The target was flavodoxin from Thermotogae.

Target sequence: MKSILIYSTLTGNTKKVAESIKEVMPENTDFISIDEAKNIENFDDYDFITIGYWVDRGTADKKTLEVLKNIKNKKIAFFFTLGAYPDSEHAQKCVDRFEELMKNNNNEVLGHFHCQGKIDPRLAEKFKNLPPDHPHAMNEERKKRHAEAAKHPNDEDFQKAKDTFSKILSNI

Starting minibinder sequence: SLAADYGVTDPEDEATFLRLKALSDRILDEHEAGNPASGAEIRELMAQIDKFSAPMPEDAFIYLMRNYEDLKELLQ

This is the structural model for those sequences.
């Protein structure tokens, strides 16, 4: 089995998760960034594709979406980082959207993992600077969510990612 | 629907959300492709986004605000 692990990262969070997952992947797994993956015209040589991305505007980031156009008729697994809580409705929508994208290209999704990661600093700064009467002004719940996201990804997340992908690999 | 995925369900708000989303997405794409919009166009769009997004549901607000921040960087 020949596999490839492709990661797209904004601030390094998704890359850290990708590095942990790489530890349980087959020895011959290619490990490349999304920018390197843009140079791949087709993935015919790969039996299994792992795609890691950060959530941008409720879906995979733009660079990831462009590469996905070239991924068809493959067994895939995916992972992502996001600012929202992992068990939130938003996180589930992100899962469902990516699964639909894969299904549209006749790919088989074998499993996935996701965890929190620090939110885009520009967005965090925007929230901090909103006036108190703004409908989206910083409140205690948002402060807690932003603070919790900043603790991730952590060693517990890395271990859960490795456990998840070990299980996916055992069932191929 | 696309707008409903972001919590936007009022028909007039759906139309405005989709227009602002499409226009900002296009300006960002065209700039990356080497076809920059004018600073005046970018500033006008940013003002429309800022005004429209404030009362929107959080997912729609965040979408438009990320586009806003990306547009702002083009003015630098």
């Amino acid at each position: 089995m020949k596999s490839i692990l492709i990661y797209s990262t904004l601030t390094g969070n998704t890359k850290k998760v990708a590095e942990s997952i790489k530890e349980v992947m087959p020895e011959n797994t290619d490990f490349i960034s999304i920018d390197e993956a843009k140079n791949i015209e087709n993935f015919d040589d790969y039996d299994f594709i792992t795609i890691g991305y950060w959530v941008d505007r409720g879906t995979a980031d733009k660079k990831t979406l462009e590469v996905l156009k070239n991924i068809k008729n493959k067994k895939i697994a995916f992972f992502f980082t996001l600012g929202a809580y992992p068990d939130s409705e938003h996180a589930q929508k992100c899962v469902d959207r990516f699964e639909e994208l894969m299904k549209n290209n006749n790919n088989e999704v074998l499993g996935h993992f996701h965890c929190q990661g620090k939110i885009d600093p520009r967005l965090a700064e925007k929230f901090k600077n909103l006036p108190p009467d703004h409908p989206h002004a910083m409140n205690e719940e948002r402060k807690k969510r932003h603070a919790e996201a900043a603790k991730h990804p952590n060693d517990e997340d890395f271990q859960k990612a490795k456990d998840t992908f070990s299980k996916i690999l055992s069932n191929i | 629907s696309l707008a409903a995925d972001y919590g936007v369900t009022d028909p007039e708000d759906e139309a405005t959300f989709l227009r602002l989303k499409a226009l900002s997405d296009r300006i960002l794409d065209e700039h990356e492709a080497g076809n920059p919009a004018s600073g005046a166009e970018i500033r006008e769009l940013m003002a429309q986004i800022d005004k429209f997004s404030a009362p929107m549901p959080e997912d729609a607000f965040i979408y438009l605000m990320r586009n806003y921040e990306d547009l702002k960087e083009l003015l630098q």

All structures and binding outcomes described here were predicted by computation, and none was measured in an assay.

## Mutant D5E+R66F

Predicted binding was essentially unchanged by D5E+R66F, so the starting design remained the template, the best design so far. In binder helix 1, E5 gained a salt bridge to target R97. In helix 4, F66 gave up the arginine's bridges to target D56 and D120, but escaped the like charge of R57 and packed against L123. Gains and losses may have cancelled.

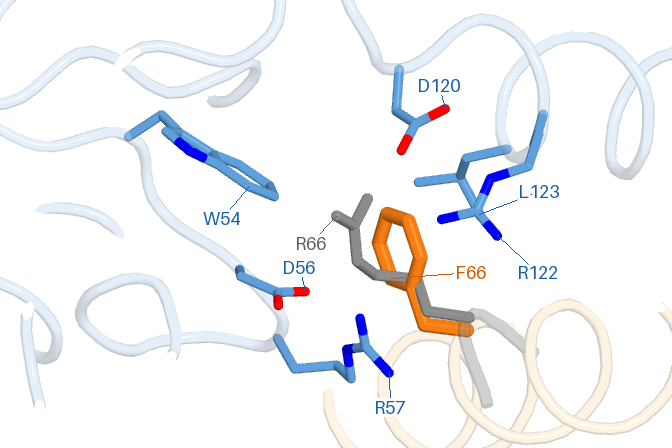
R66F is shown near target D56, R57, D120 and L123, with the old side chain gray, the new one orange and target residues blue. Throughout, dashed lines are the polar contacts of just the one model drawn; the text follows the consensus of the predictions, so the two can differ.

## Mutant E32Y+F61I

With E32Y+F61I, predicted binding was weaker, and the template was kept. The helix 2 replacement removed a salt bridge to target K62. In helix 4, F61 had rested against target F127, L130, H134 and H136, whereas the smaller isoleucine reached only F127 and H136. Either loss could have been responsible.

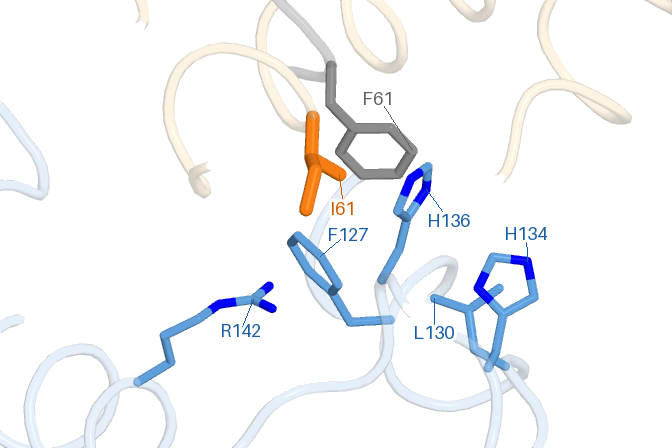
F61I is shown with target F127, L130, H134 and H136.

## Mutant R66Q+E69Q

Computed binding held level with R66Q+E69Q, which was not adopted. Q66 lay against target R57 and L123 without bridging to the aspartates, and Q69 only grazed R122, where glutamate had packed. Again, the bridges made by binder R66 appeared dispensable.

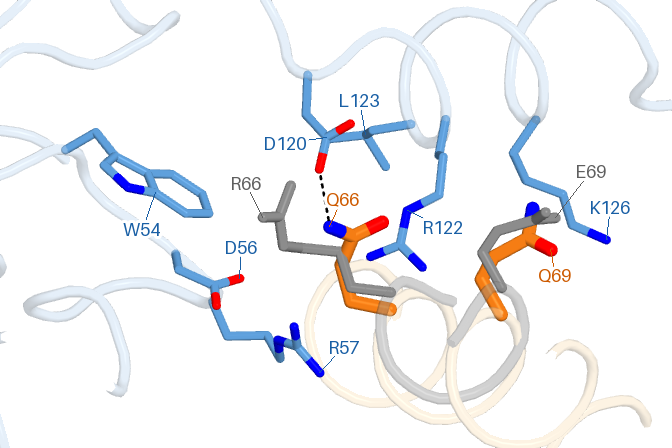
R66Q+E69Q is shown with target D56, R57, D120, R122 and L123.

## Mutant M65L+E69K

Predicted affinity was far lower for M65L+E69K, and both helix 4 replacements were discarded. M65 had contacted target K126, and E69 target R122, but the mutant could not be placed reliably on the target. Repulsion between the new lysine and these basic residues was plausible, although leucine's contribution could not be separated.

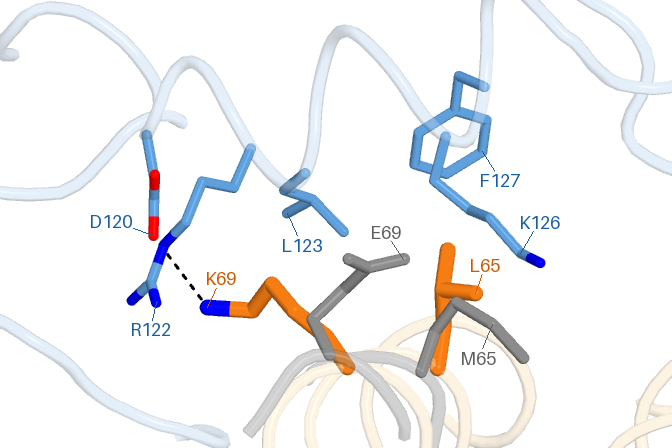
M65L+E69K is shown with target R122, L123 and K126.

## Mutant Y63F

Y63F was expected to enhance affinity and became the template. This helix 4 ring packed against target R57 with or without its hydroxyl, while binder E69 gained a backbone hydrogen bond involving target R122. Removing a hydroxyl without a target partner may have eased burial, but the contacts offered no clear explanation.

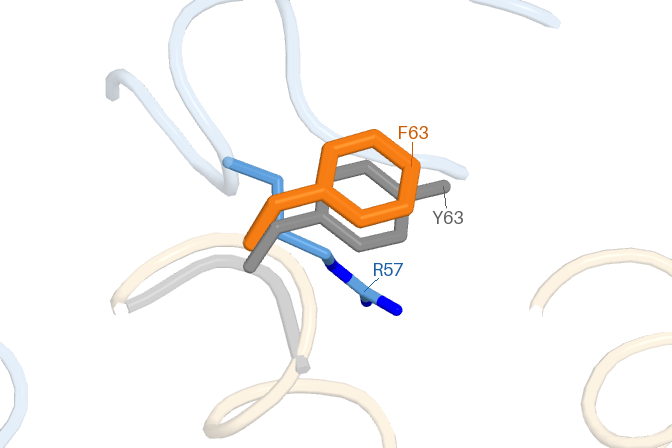
Y63F is shown beside target R57.

## Mutant Y6M+R66K

Computed binding went up with Y6M+R66K, and both replacements were carried forward. In helix 1, M6 lost the tyrosine's packing and hydrogen bond at target R57 and merely brushed R97. K66 kept the salt bridge to target D56, lost that to D120, and no longer placed its charge close to R57 and R122. Reduced repulsion may have helped, though neither replacement was tested alone.

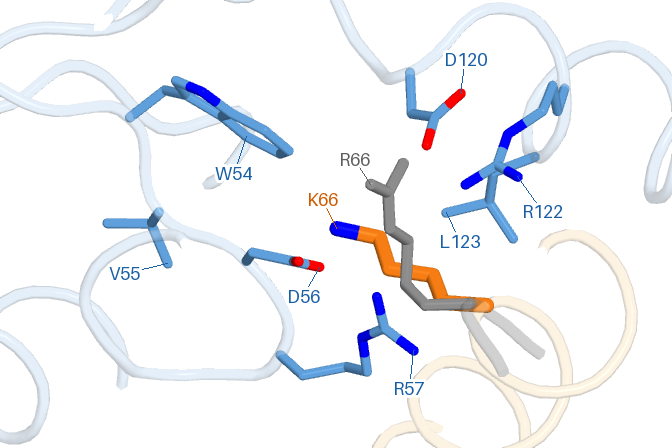
R66K is shown among target D56, R57, D120 and R122.

## Mutant I62L

I62L made predicted binding weaker and was set aside. In helix 4, isoleucine had touched both L123 and F127 of the target, whereas leucine met only F127. Since these side chains are isomers, the difference suggested that shape mattered at this hydrophobic patch.

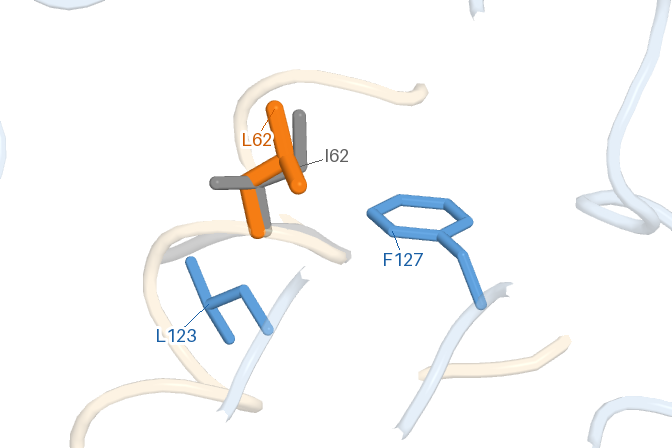
I62L is shown against target L123 and F127.

## Mutant D59E+E69L

Predicted affinity was higher for D59E+E69L, which became the template. D59 had made no lasting target contact, but the longer glutamate reached from helix 4 to pack against H90 and form a salt bridge with R97. L69 extended the packing at target R122 to L123 and made a backbone hydrogen bond with R122, while binder K66 regained its bridge to target D120. Added reach and nonpolar contact could both have contributed.

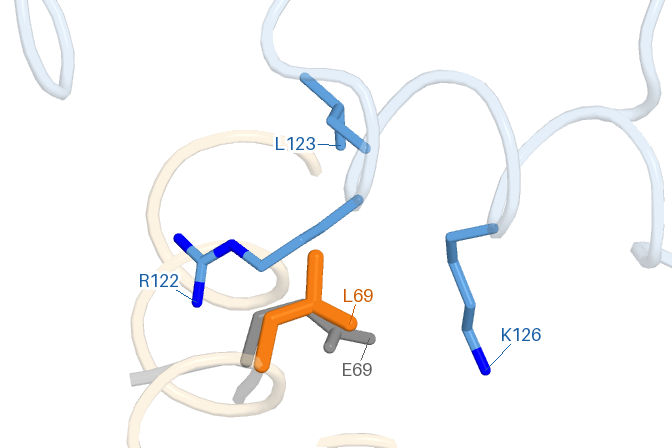
E69L is shown with target R122, L123 and K126.

## Mutant F61V+F63W

Computed binding went down sharply with F61V+F63W, leaving the template in place. W63 still lay against target R57 and added a hydrogen bond to its backbone. V61, like isoleucine earlier, lost target L130 and H134. This recurring loss pointed to a need for the large ring at 61, although the bulk of tryptophan may also have been costly.

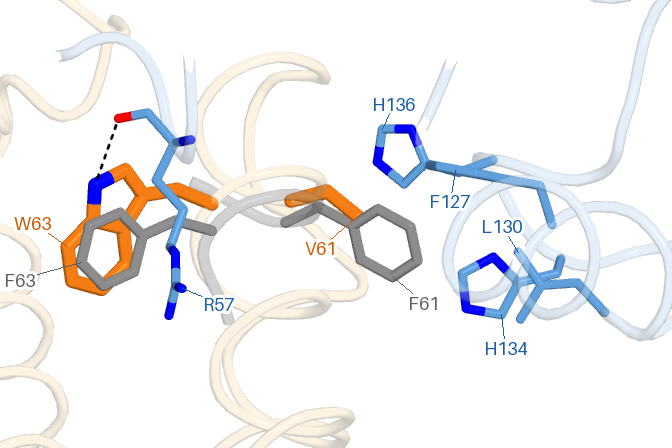
F61V+F63W is shown with target R57, F127, L130, H134 and H136.

## Mutant D70S

D70S was expected to reduce affinity and was not retained. The helix 4 aspartate had formed salt bridges with target R57 and R122, whereas neutral serine scarcely reached R122. The K66 bridge to target D120 and the L69 hydrogen bond to target R122 also disappeared, suggesting that D70 steadied the neighbouring contacts.

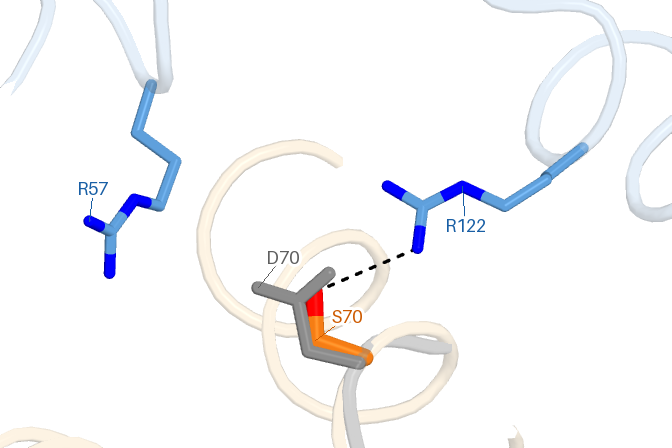
D70S is shown with target R57 and R122.

## Mutant D5Q+E73D

Predicted affinity stayed about the same with D5Q+E73D, so the template stood. Q5 exchanged a salt bridge to target R97 for a hydrogen bond. In helix 4, the shorter D73 lost its packing against target R122 but preserved the salt bridge. Retaining both polar partners probably made these replacements tolerable.

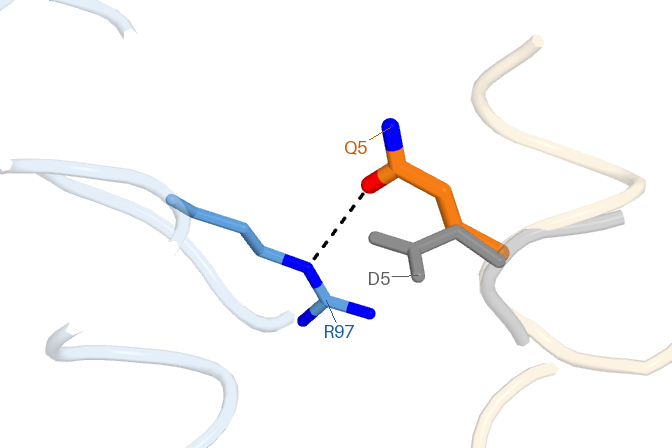
D5Q is shown beside target R97.

## Mutant M6L+E58L

For M6L+E58L, predicted binding was weaker, and neither replacement was kept. Binder position 6 made only glancing contact before and after. L58, in helix 4, packed against target F127 and H136 but forfeited the glutamate's salt bridges to R142 and R145, which seemed the likelier cause.

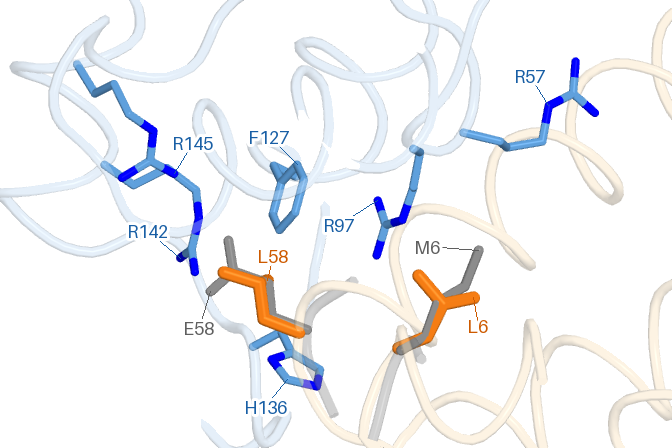
M6L+E58L is shown with target R97, F127, H136, R142 and R145.

## Mutant A54I

A54I left computed binding much as it was and was not carried forward. In helix 3, the alanine's backbone hydrogen bond with target H136 gave way to isoleucine packing against P135, apparently an even exchange.

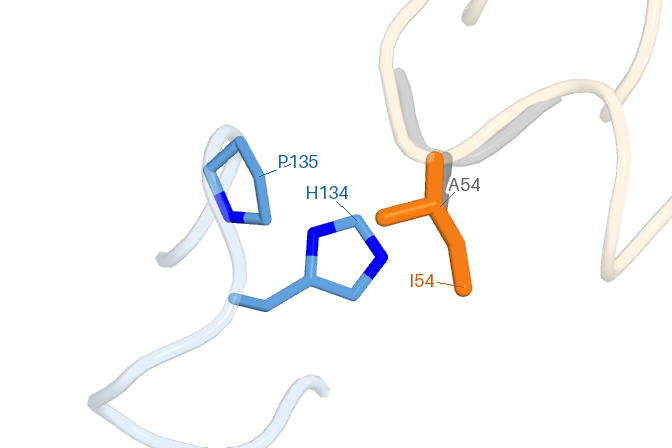
A54I is shown near target H134 and P135.

## Mutant M65E+N67E

Little change in affinity was predicted for M65E+N67E, and the template was retained. Packing against target K126 and a hydrogen bond to target R57 each became a salt bridge, and binder D50 also paired with K126. The cost of stripping water from the new charges may have offset their attraction.

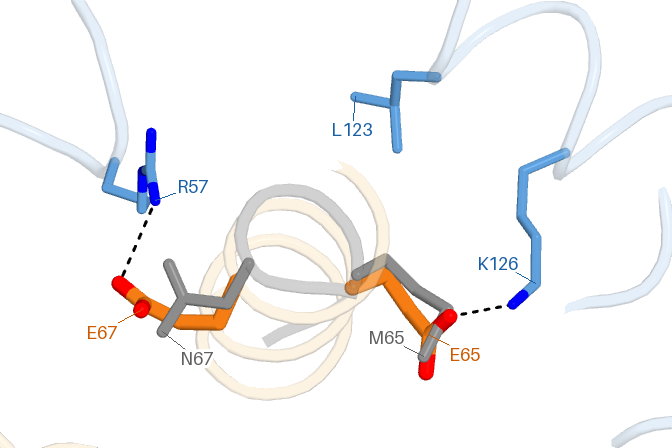
M65E+N67E is shown with target R57, L123 and K126.

## Mutant K66Y+D70E

Predicted affinity was lower with K66Y+D70E, which was rejected. Y66 packed against target R57, D120 and L123 but lost the bridges to D56 and D120. E70 paired with target R57 but no longer R122, and the L69 hydrogen bond again vanished. Because an aromatic residue at 66 had been tolerated earlier, the longer acid at 70 was a plausible, though unisolated, cause.

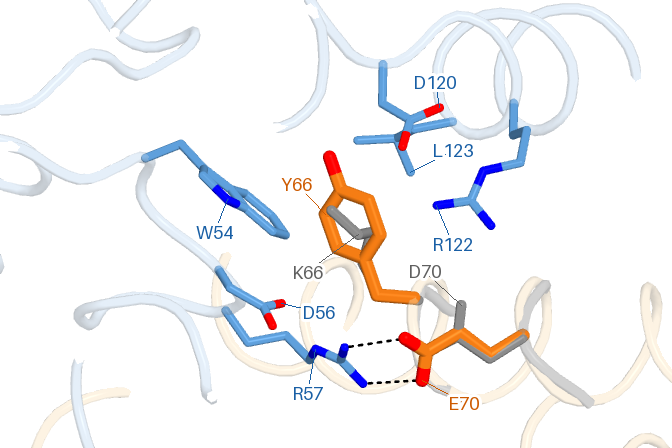
K66Y+D70E is shown with target D56, R57, D120, R122 and L123.

## The resulting design and the target's preferences

The best design carried Y6M+D59E+Y63F+R66K+E69L. Its predicted binding was far stronger than that of the starting design, and its interface was modelled with confidence.

Final minibinder sequence: SLAADMGVTDPEDEATFLRLKALSDRILDEHEAGNPASGAEIRELMAQIDKFSAPMPEEAFIFLMKNYLDLKELLQ

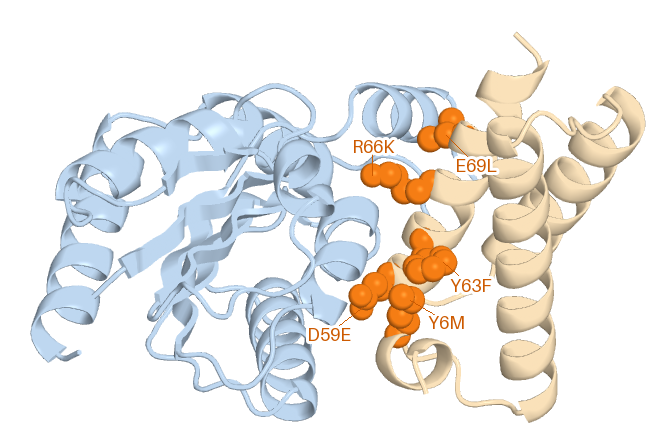
The final complex is shown with the target pale blue, the binder pale orange and side chains differing from the start as orange spheres.

The predictions favored an interface carried by binder helix 4, with nonpolar packing flanked by acidic residues. They preferred the ring of F61 against target F127, L130, H134 and H136, isoleucine at 62 beside F127, and phenylalanine at 63 against R57. Among the acids, D70 had the clearest support, linking target R57 and R122, while E58 paired with target R142 and R145. E59 reaching target R97, K66 meeting target D56 and D120, and L69 covering target R122 and L123 were also favored, though each arrived with another replacement. Binder positions 5, 54, 67 and 73 appeared more permissive.

The predictions argued against leucine at 62 and serine at 70. Less directly, they discouraged smaller aliphatic residues at 61, loss of charge at 58, a longer acid at 70 and lysine at 69. Acids seemed most useful where they spanned neighbouring target arginines or reached a new partner, since turning existing contacts at 65 and 67 into salt bridges brought no predicted gain.